# Designing a minibinder against terephthalate 1,2-dioxygenase subunit beta 1

The target is terminal oxygenase component subunit beta 1 of terephthalate 1,2-dioxygenase, from Pseudomonadota.

Target sequence: MNDARARIEDFLSDYVHMIDDDRLEEWPEYFTPDGLYQITTQENYQADLLVGILSCEGRGMMSDRVWAAREANIYEPHRYCHLLGRPRIDKEDTGAYRVRANFTVVRTMQNGDTGIFVSGKYLDRIVFEDGEPKLKERRVILDSRRVDILIVYPI

Starting binder, 69 residues: GLIETIRELLEKKDIRALYKFSKDKIPKMSKDEIKALFKEFGLEKIDVDKLKDRKSIYLIFFDFVLIIN

Folding the sequences together gives this model.
């Protein structure tokens, strides 16, 4: 138990490095087999609306999302750089961990233009599966109030 | 028809209605109808036969049609 916080912090860091390194084929393995991934806005999350920008239920849907995004190839070449805040970690009575972390994604385009792409927070539920942290849930809550941010890759 | 309805929702930028329409209608379509739908909206590179989860079909359609259109 005394190392659970350090393990979770390292896991969160590994996740965003995986995204920024474009190792997206590894992405589903960061989740439990039935894990939930959702991107939505603050407004929709507070209203408990099911309409998200992106939603995957289970590793199969996550793999499908990465594969489809690769095949369609509809984004301009770019690089992401996640700036991840120090997480707040609370243990549930079930033994799972609720984890909240602020983040910002800086995006650099092929021509060198660099700017803030998105910012928000991760609302996570993390469990230890065979001694390894896994996401049971990751809800990405974007600060944007507009639903016209177009995201097809995981973040 | 279905294609006309989707085009109207895209023109109006009615994102919530488009999501609900995709979620309600696409799972009831045959594979051939889905392939025709994907081709109509420029998504023919995505071979729906290779998707592992049937729910991926309507979610991928919904998200990707917004980017292309």

The site centers on a target helix running through Met61, Asp64, Arg65, Trp67, Ala68 and Ala72, flanked by strands and by loops carrying Val51, Ile74, Leu150 and Val152. The binder meets it with its second and fourth helices and the loop preceding the fourth.

All structures and outcomes here come from computation, and none from experiment. Each round mutates the current lead, meaning the best binder so far, and is compared with it.

## Round 1: K52E+D53Y+I67V

Due to K52E+D53Y+I67V, the predicted interaction is undermined. Binder positions 52 and 53 keep their backbone hydrogen bonds to target Asp64, but Glu52 loses the lysine's packing against target Ser63 and Asp64. The shorter Val67 still touches target Ile74 and Val152 but no longer reaches Tyr75 or Leu150. Either loss may outweigh the new contact between binder Tyr53 and target Gly60.

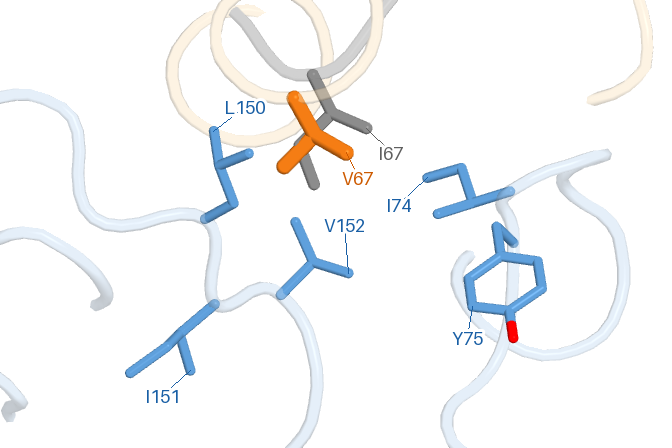
I67V near target Ile74, Tyr75, Leu150 and Val152, with the old side chain gray, the new one orange and target residues blue. The close-ups each come from a single predicted structure, whose polar contacts are dashed; some don't hold up in repeat predictions, and the text doesn't count them.

## Round 2: K45Y+D53Q+L66F

The K45Y+D53Q+L66F variant shows greatly reduced predicted binding. Binder positions 45 and 66 only graze the target before and after, while Gln53 keeps its backbone bond to target Asp64 and adds contact with Gly60. Elsewhere, packing on target Ser63, Ala72 and Tyr75 slips. These modest shifts do not readily explain so large a drop.

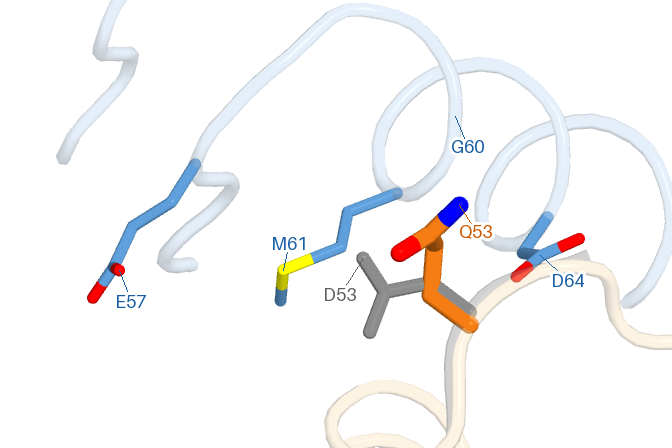
D53Q beside target Gly60, Met61 and Asp64.

## Round 3: D47S+L59F+I60M

Expected effect on affinity, D47S+L59F+I60M: strongly detrimental. Binder Ser47 stays peripheral, Phe59 adds target Ser55 to its Met61 contact, and Met60 lies against target Asp64 and Ala68 as isoleucine does. However, the binder's Ile67 loses target Tyr75, Ile68 loses target Ile74, and Lys52 stops packing on target Asp64. The new side chains may shift how the fourth helix sits.

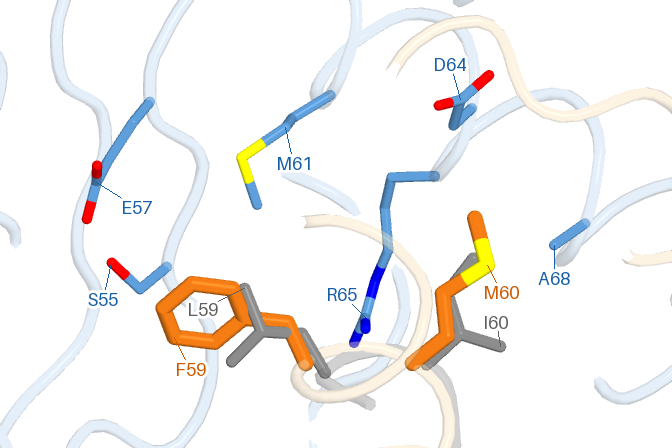
I60M and L59F with target Ser55, Met61, Asp64 and Ala68.

## Round 4: E11K+I46L+L51I

The predicted effect of E11K+I46L+L51I is that binding gets stronger. In the binder loop, Ile46 touches target Ala68 and Ala72, whereas Leu46 also reaches Trp67 and Glu71. Leucine branches farther from the backbone, which plausibly lets it cover more of the target helix. Binder Ile51 preserves packing on target Asp64 and Trp67, and position 11 has no lasting target contact. All three mutations enter the current lead, though their contributions cannot be separated.

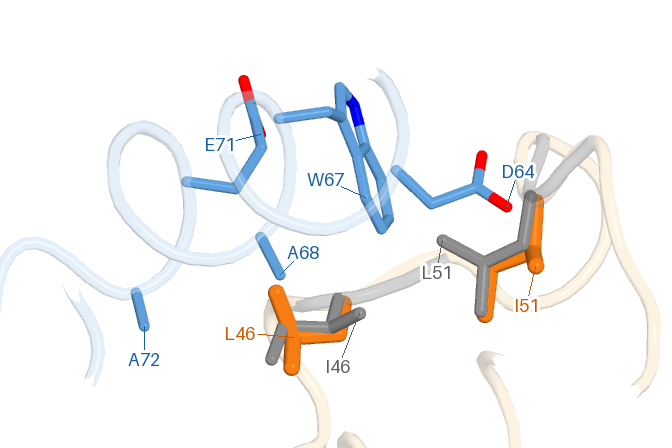
I46L and L51I against target Asp64, Trp67, Ala68, Glu71 and Ala72.

## Round 5: I51T+F64Q

Due to I51T+F64Q, the modelled interaction is severely undermined. Binder Phe64 nestles among target Arg65, Ala68, Ala69, Ala72, Ile74 and Val152, while glutamine only skims the last three. Binder Thr51 also loses target Trp67. Both mutations put polar groups against largely nonpolar surface, a likely reason for the decline.

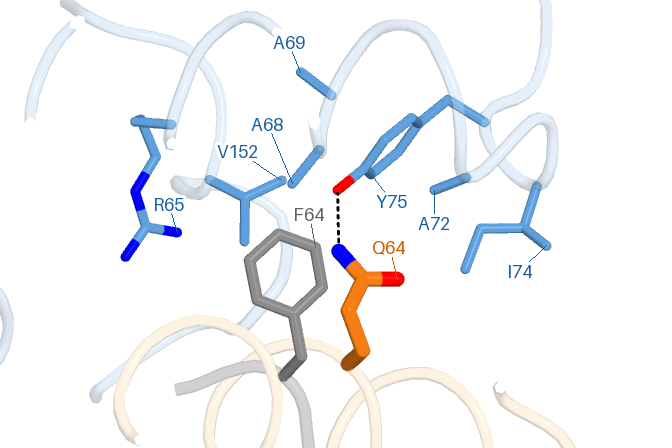
F64Q among target Ala68, Ala69, Ala72, Ile74 and Val152.

## Round 6: L46S+I51V+F64Y

The L46S+I51V+F64Y variant shows sharply reduced predicted binding. It has no reliable docked arrangement, so its contacts are unknown. Serine and valine shrink two binder side chains that cover target Trp67, which could loosen the loop. Tyrosine keeps the ring at binder position 64 and adds a hydroxyl, and its own effect cannot be read from this combination.

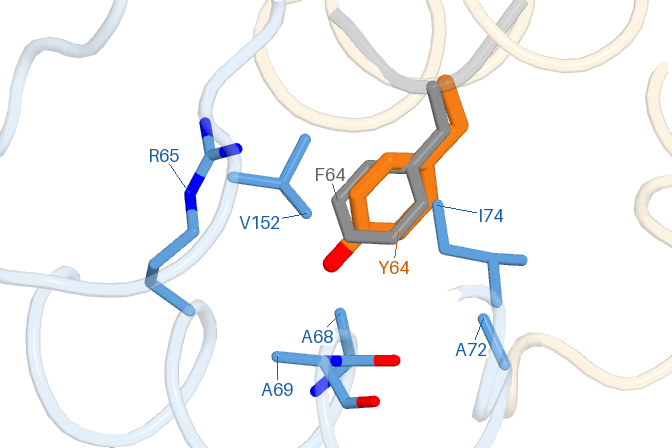
F64Y, with the variant laid onto the earlier design's pose, near target Ala68, Ala69, Ala72 and Ile74.

## Round 7: K45D+K50R+I60T

Expected effect on affinity, K45D+K50R+I60T: strongly detrimental. The binder cannot be placed with confidence. In the current lead, Lys50 rests on target Trp67, Ile60 packs on target Asp64 and Ala68, and Lys45 brushes target Glu71. Threonine offers less nonpolar surface, and aspartate could repel that glutamate, but both explanations are tentative.

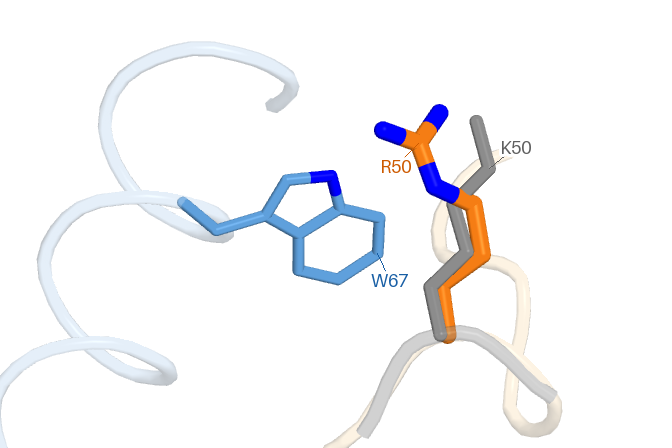
K50R beside target Trp67.

## Round 8: D47E+K52E

The predicted effect of D47E+K52E is that binding gets much weaker. Binder position 47 remains at the fringe of target Trp67. Binder Glu52 retains the backbone hydrogen bond to target Asp64 but brings its own negative charge close to that carboxylate. Repulsion is a plausible cause, consistent with the setback in round 1, which also contains K52E.

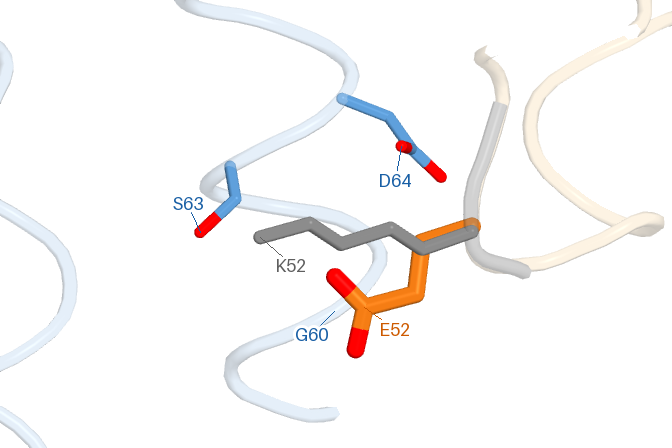
K52E near target Gly60, Ser63 and Asp64.

## Round 9: K45W+L46V+K52R

Due to K45W+L46V+K52R, the computed interaction is badly undermined, and no dependable pose emerges. Valine shortens the binder side chain spanning target Trp67 to Ala72, while tryptophan adds bulk next door. Arginine preserves the charge at binder position 52. A poorer fit of the loop is possible, but no single mutation can be blamed.

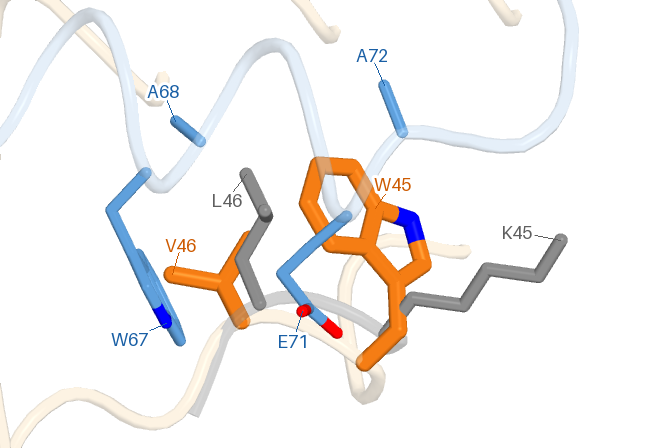
L46V and K45W with target Trp67, Ala68, Glu71 and Ala72.

## Round 10: Y19R+L46V

The Y19R+L46V variant shows greatly reduced predicted binding. Binder Arg19 keeps the tyrosine's contact with target Val51 and adds a hydrogen bond to the target Gly52 backbone. Binder Val46 holds target Trp67, Ala68 and Ala72 but falls short of Glu71. Together with round 9, this suggests valine is too short here, although losing the tyrosine ring may also matter.

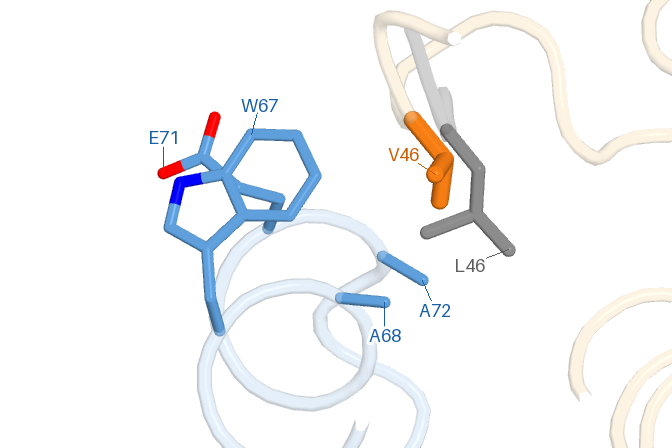
L46V facing target Trp67, Ala68, Glu71 and Ala72.

## Round 11: R16I+D63S

Expected effect on affinity, R16I+D63S: beneficial. Binder Asp63 packs on target Arg65 and forms a salt bridge with it, and Ser63 replaces these with a hydrogen bond. Binder Ile16 only grazes target Leu49, where arginine packs. The contacts alone do not explain the gain, though a small neutral serine may be easier to bury than a carboxylate. Both mutations join the current lead.

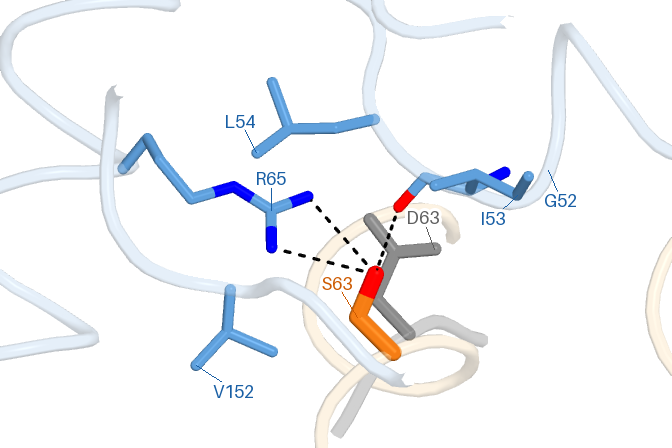
D63S with target Gly52, Ile53, Arg65 and Val152.

## Round 12: K52R+L59Y

The predicted effect of K52R+L59Y is that binding gets weaker. Binder Arg52 adds packing on target Ser63 and Asp64. Binder Tyr59 packs on target Ser55 and Met61, which leucine only brushes in the current lead, and its backbone bonds to target Arg65. Meanwhile, binder Lys55 loses its salt bridge to target Glu57. As in round 3, a ring at binder position 59 adds contact without a better prediction, perhaps by disturbing its neighbors.

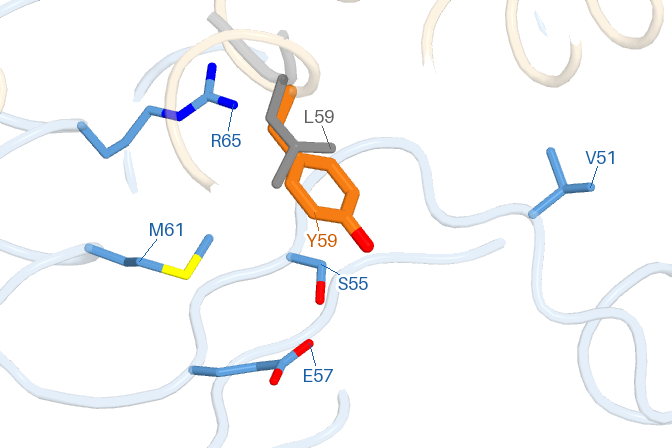
L59Y among target Ser55, Glu57, Met61 and Arg65.

## Round 13: L46A+I68L

Due to L46A+I68L, the predicted interaction is severely undermined. No trustworthy pose is found. Alanine removes most of the binder side chain covering target Trp67, Ala68, Glu71 and Ala72, while I68L reshapes a contact with target Ile74. The truncation seems the likelier cause, given how serine and valine fare at binder position 46.

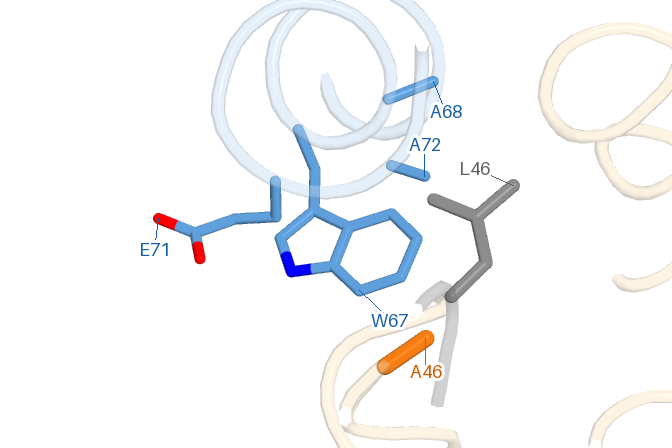
L46A opposite target Trp67, Ala68, Glu71 and Ala72.

## Round 14: L46Y+S63N+L66A

The L46Y+S63N+L66A variant shows far weaker predicted binding, with its placement uncertain. Tyrosine may be too bulky for the space binder Leu46 occupies on the target helix. Asparagine enlarges the binder's hydrogen-bond partner for target Arg65, and alanine trims the leucine resting on target Leu150. Any of these could contribute.

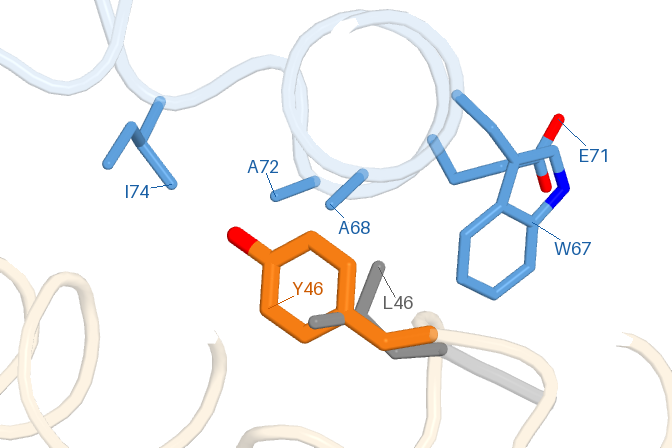
L46Y, with the variant laid onto the earlier design's pose, near target Trp67, Ala68, Glu71 and Ala72.

## Round 15: Y19R+F64M+I67F

Expected effect on affinity, Y19R+F64M+I67F: detrimental. Binder Met64 keeps target Ala68 and Ala72 but loses Ala69, Ile74 and Val152, suggesting that a flexible chain fills this hollow less well than a ring. Binder Phe67 gains target Tyr75 at the expense of Val152. Binder Arg19 trades packing on target Val51 for a hydrogen bond to the target Gly52 backbone.

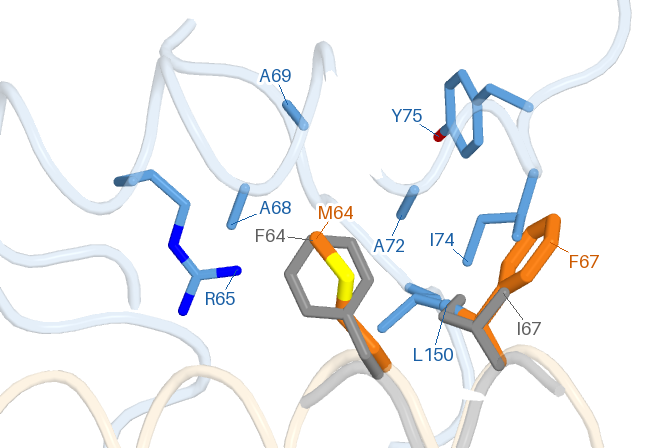
F64M and I67F with target Ala68, Ala69, Ala72, Ile74, Tyr75 and Leu150.

## Round 16: L46I+I67A

The predicted effect of L46I+I67A is that binding gets weaker. Returning binder position 46 to isoleucine gives up target Glu71, and Ala67 scarcely reaches target Ile74, Leu150 and Val152. Binder Ile51 also loses target Trp67, and binder Phe64 loses target Ile74. Thinner coverage of both nonpolar patches probably accounts for the result.

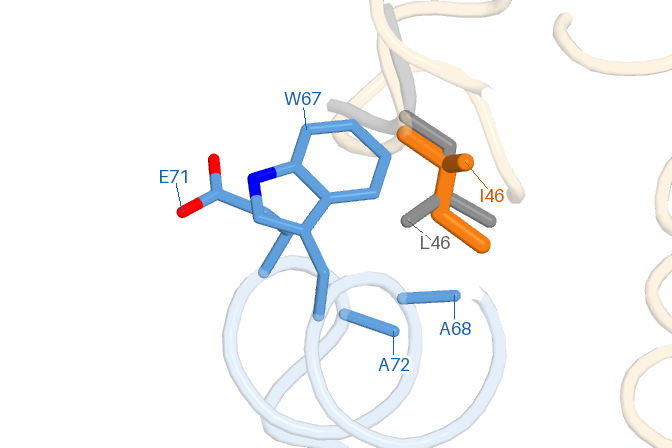
L46I against target Trp67, Ala68, Glu71 and Ala72.

## Round 17: K55V+F62Y

Due to K55V+F62Y, the modelled interaction is undermined. Binder Phe62 lightly touches target Gly52 and Ile53, and tyrosine hydrogen-bonds to the backbone of both. Binder Val55 still packs on target Met61 but cannot form the lysine's salt bridge with target Glu57. That loss may outweigh the new bonds, though neither mutation is tested alone.

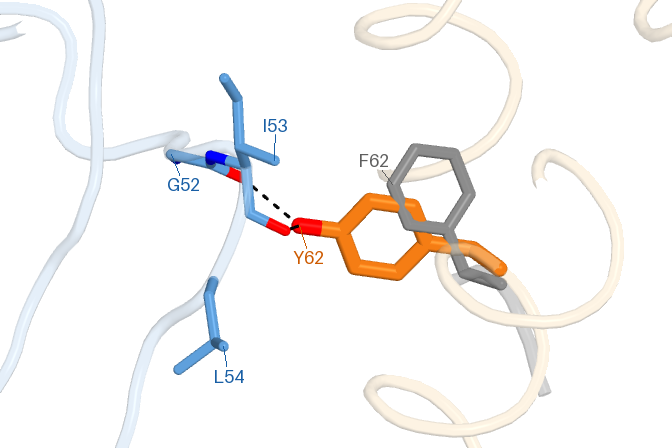
F62Y beside target Gly52, Ile53 and Leu54.

## Round 18: I51R+K52R+I67M

The I51R+K52R+I67M variant shows greatly reduced predicted binding. Binder Arg51 gains a salt bridge to target Asp64, but binder positions 52 and 53 both lose their backbone hydrogen bonds to it. The arginine may displace the loop from a better arrangement. Binder Met67 extends to target Tyr75, Asp148 and Ile149 while losing Leu150, and this wider reach does not rescue the variant.

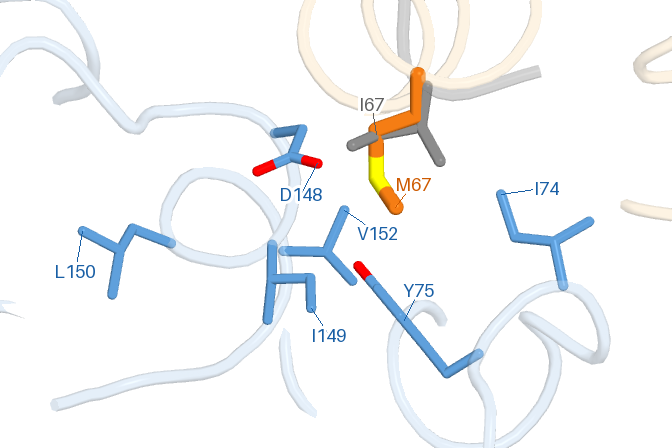
I67M among target Ile74, Tyr75, Asp148, Ile149, Leu150 and Val152.

## Round 19: K20L+L59E+F64Y

Expected effect on affinity, K20L+L59E+F64Y: beneficial. Where leucine makes only glancing contact, binder Glu59 packs on target Met61 and engages target Arg65 through a salt bridge and a backbone hydrogen bond. Binder Tyr64 keeps a ring against target Ala68, Ala72, Ile74 and Val152 and adds hydrogen bonds to the backbone of Ala68 and Ala69. Binder position 20 stays off the interface.

The new polar pairings plausibly outweigh some lost packing on target Asp64, Glu71 and Ile74. The result also suggests that the loop mutations, more than the tyrosine, account for round 6. All three mutations are kept.

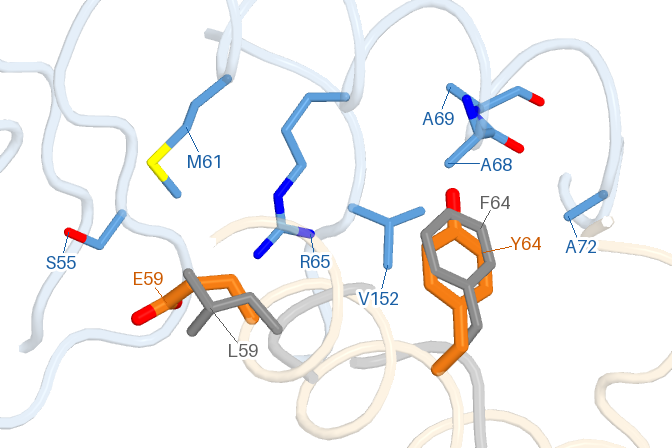
F64Y and L59E with target Met61, Arg65, Ala68, Ala69, Ala72 and Val152.

## The final design

The best design overall comes from round 19 and carries E11K+R16I+K20L+I46L+L51I+L59E+D63S+F64Y. Its interface is modelled with confidence, and its predicted binding is far better than that of the starting binder.

Final sequence: GLIETIRELLKKKDIIALYLFSKDKIPKMSKDEIKALFKEFGLEKLDVDKIKDRKSIYEIFFSYVLIIN

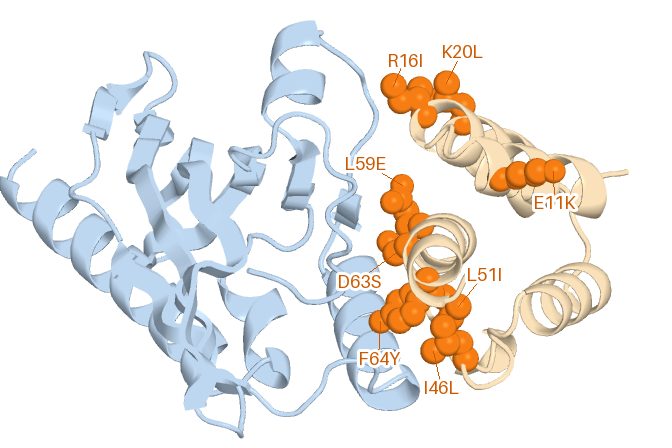
The final complex, with the target pale blue, the binder pale orange and side chains that differ from the start as orange spheres.

## What the target wants from a binder

The predictions favor closely fitted nonpolar side chains over two target patches. Around target Trp67 and Ala68, they favor binder Leu46 and Ile51, supported by Lys50 and Ile60. Around target Ala72, Ile74, Leu150 and Val152, they favor isoleucine at binder position 67 and a ring at 64, where tyrosine can also bond to the target backbone. Binder Ile16 and Tyr19 cover target Val51 at the edge.

Between the patches, the favored contacts are polar. Target Asp64 receives hydrogen bonds from the binder's Ser56 and the backbone of its Lys52 and Asp53. Target Arg65 pairs with an acid at binder position 59 and a small hydroxyl side chain at 63.

Since mutations are always tested in combination, the cautions are inferences. The predictions disfavor shrinking or greatly enlarging binder Leu46, replacing the ring at 64 with a flexible chain, exchanging Ile67, and placing a ring at 59. They also disfavor an acid at binder position 52, and new contacts that come at the cost of the loop's backbone bonds to target Asp64.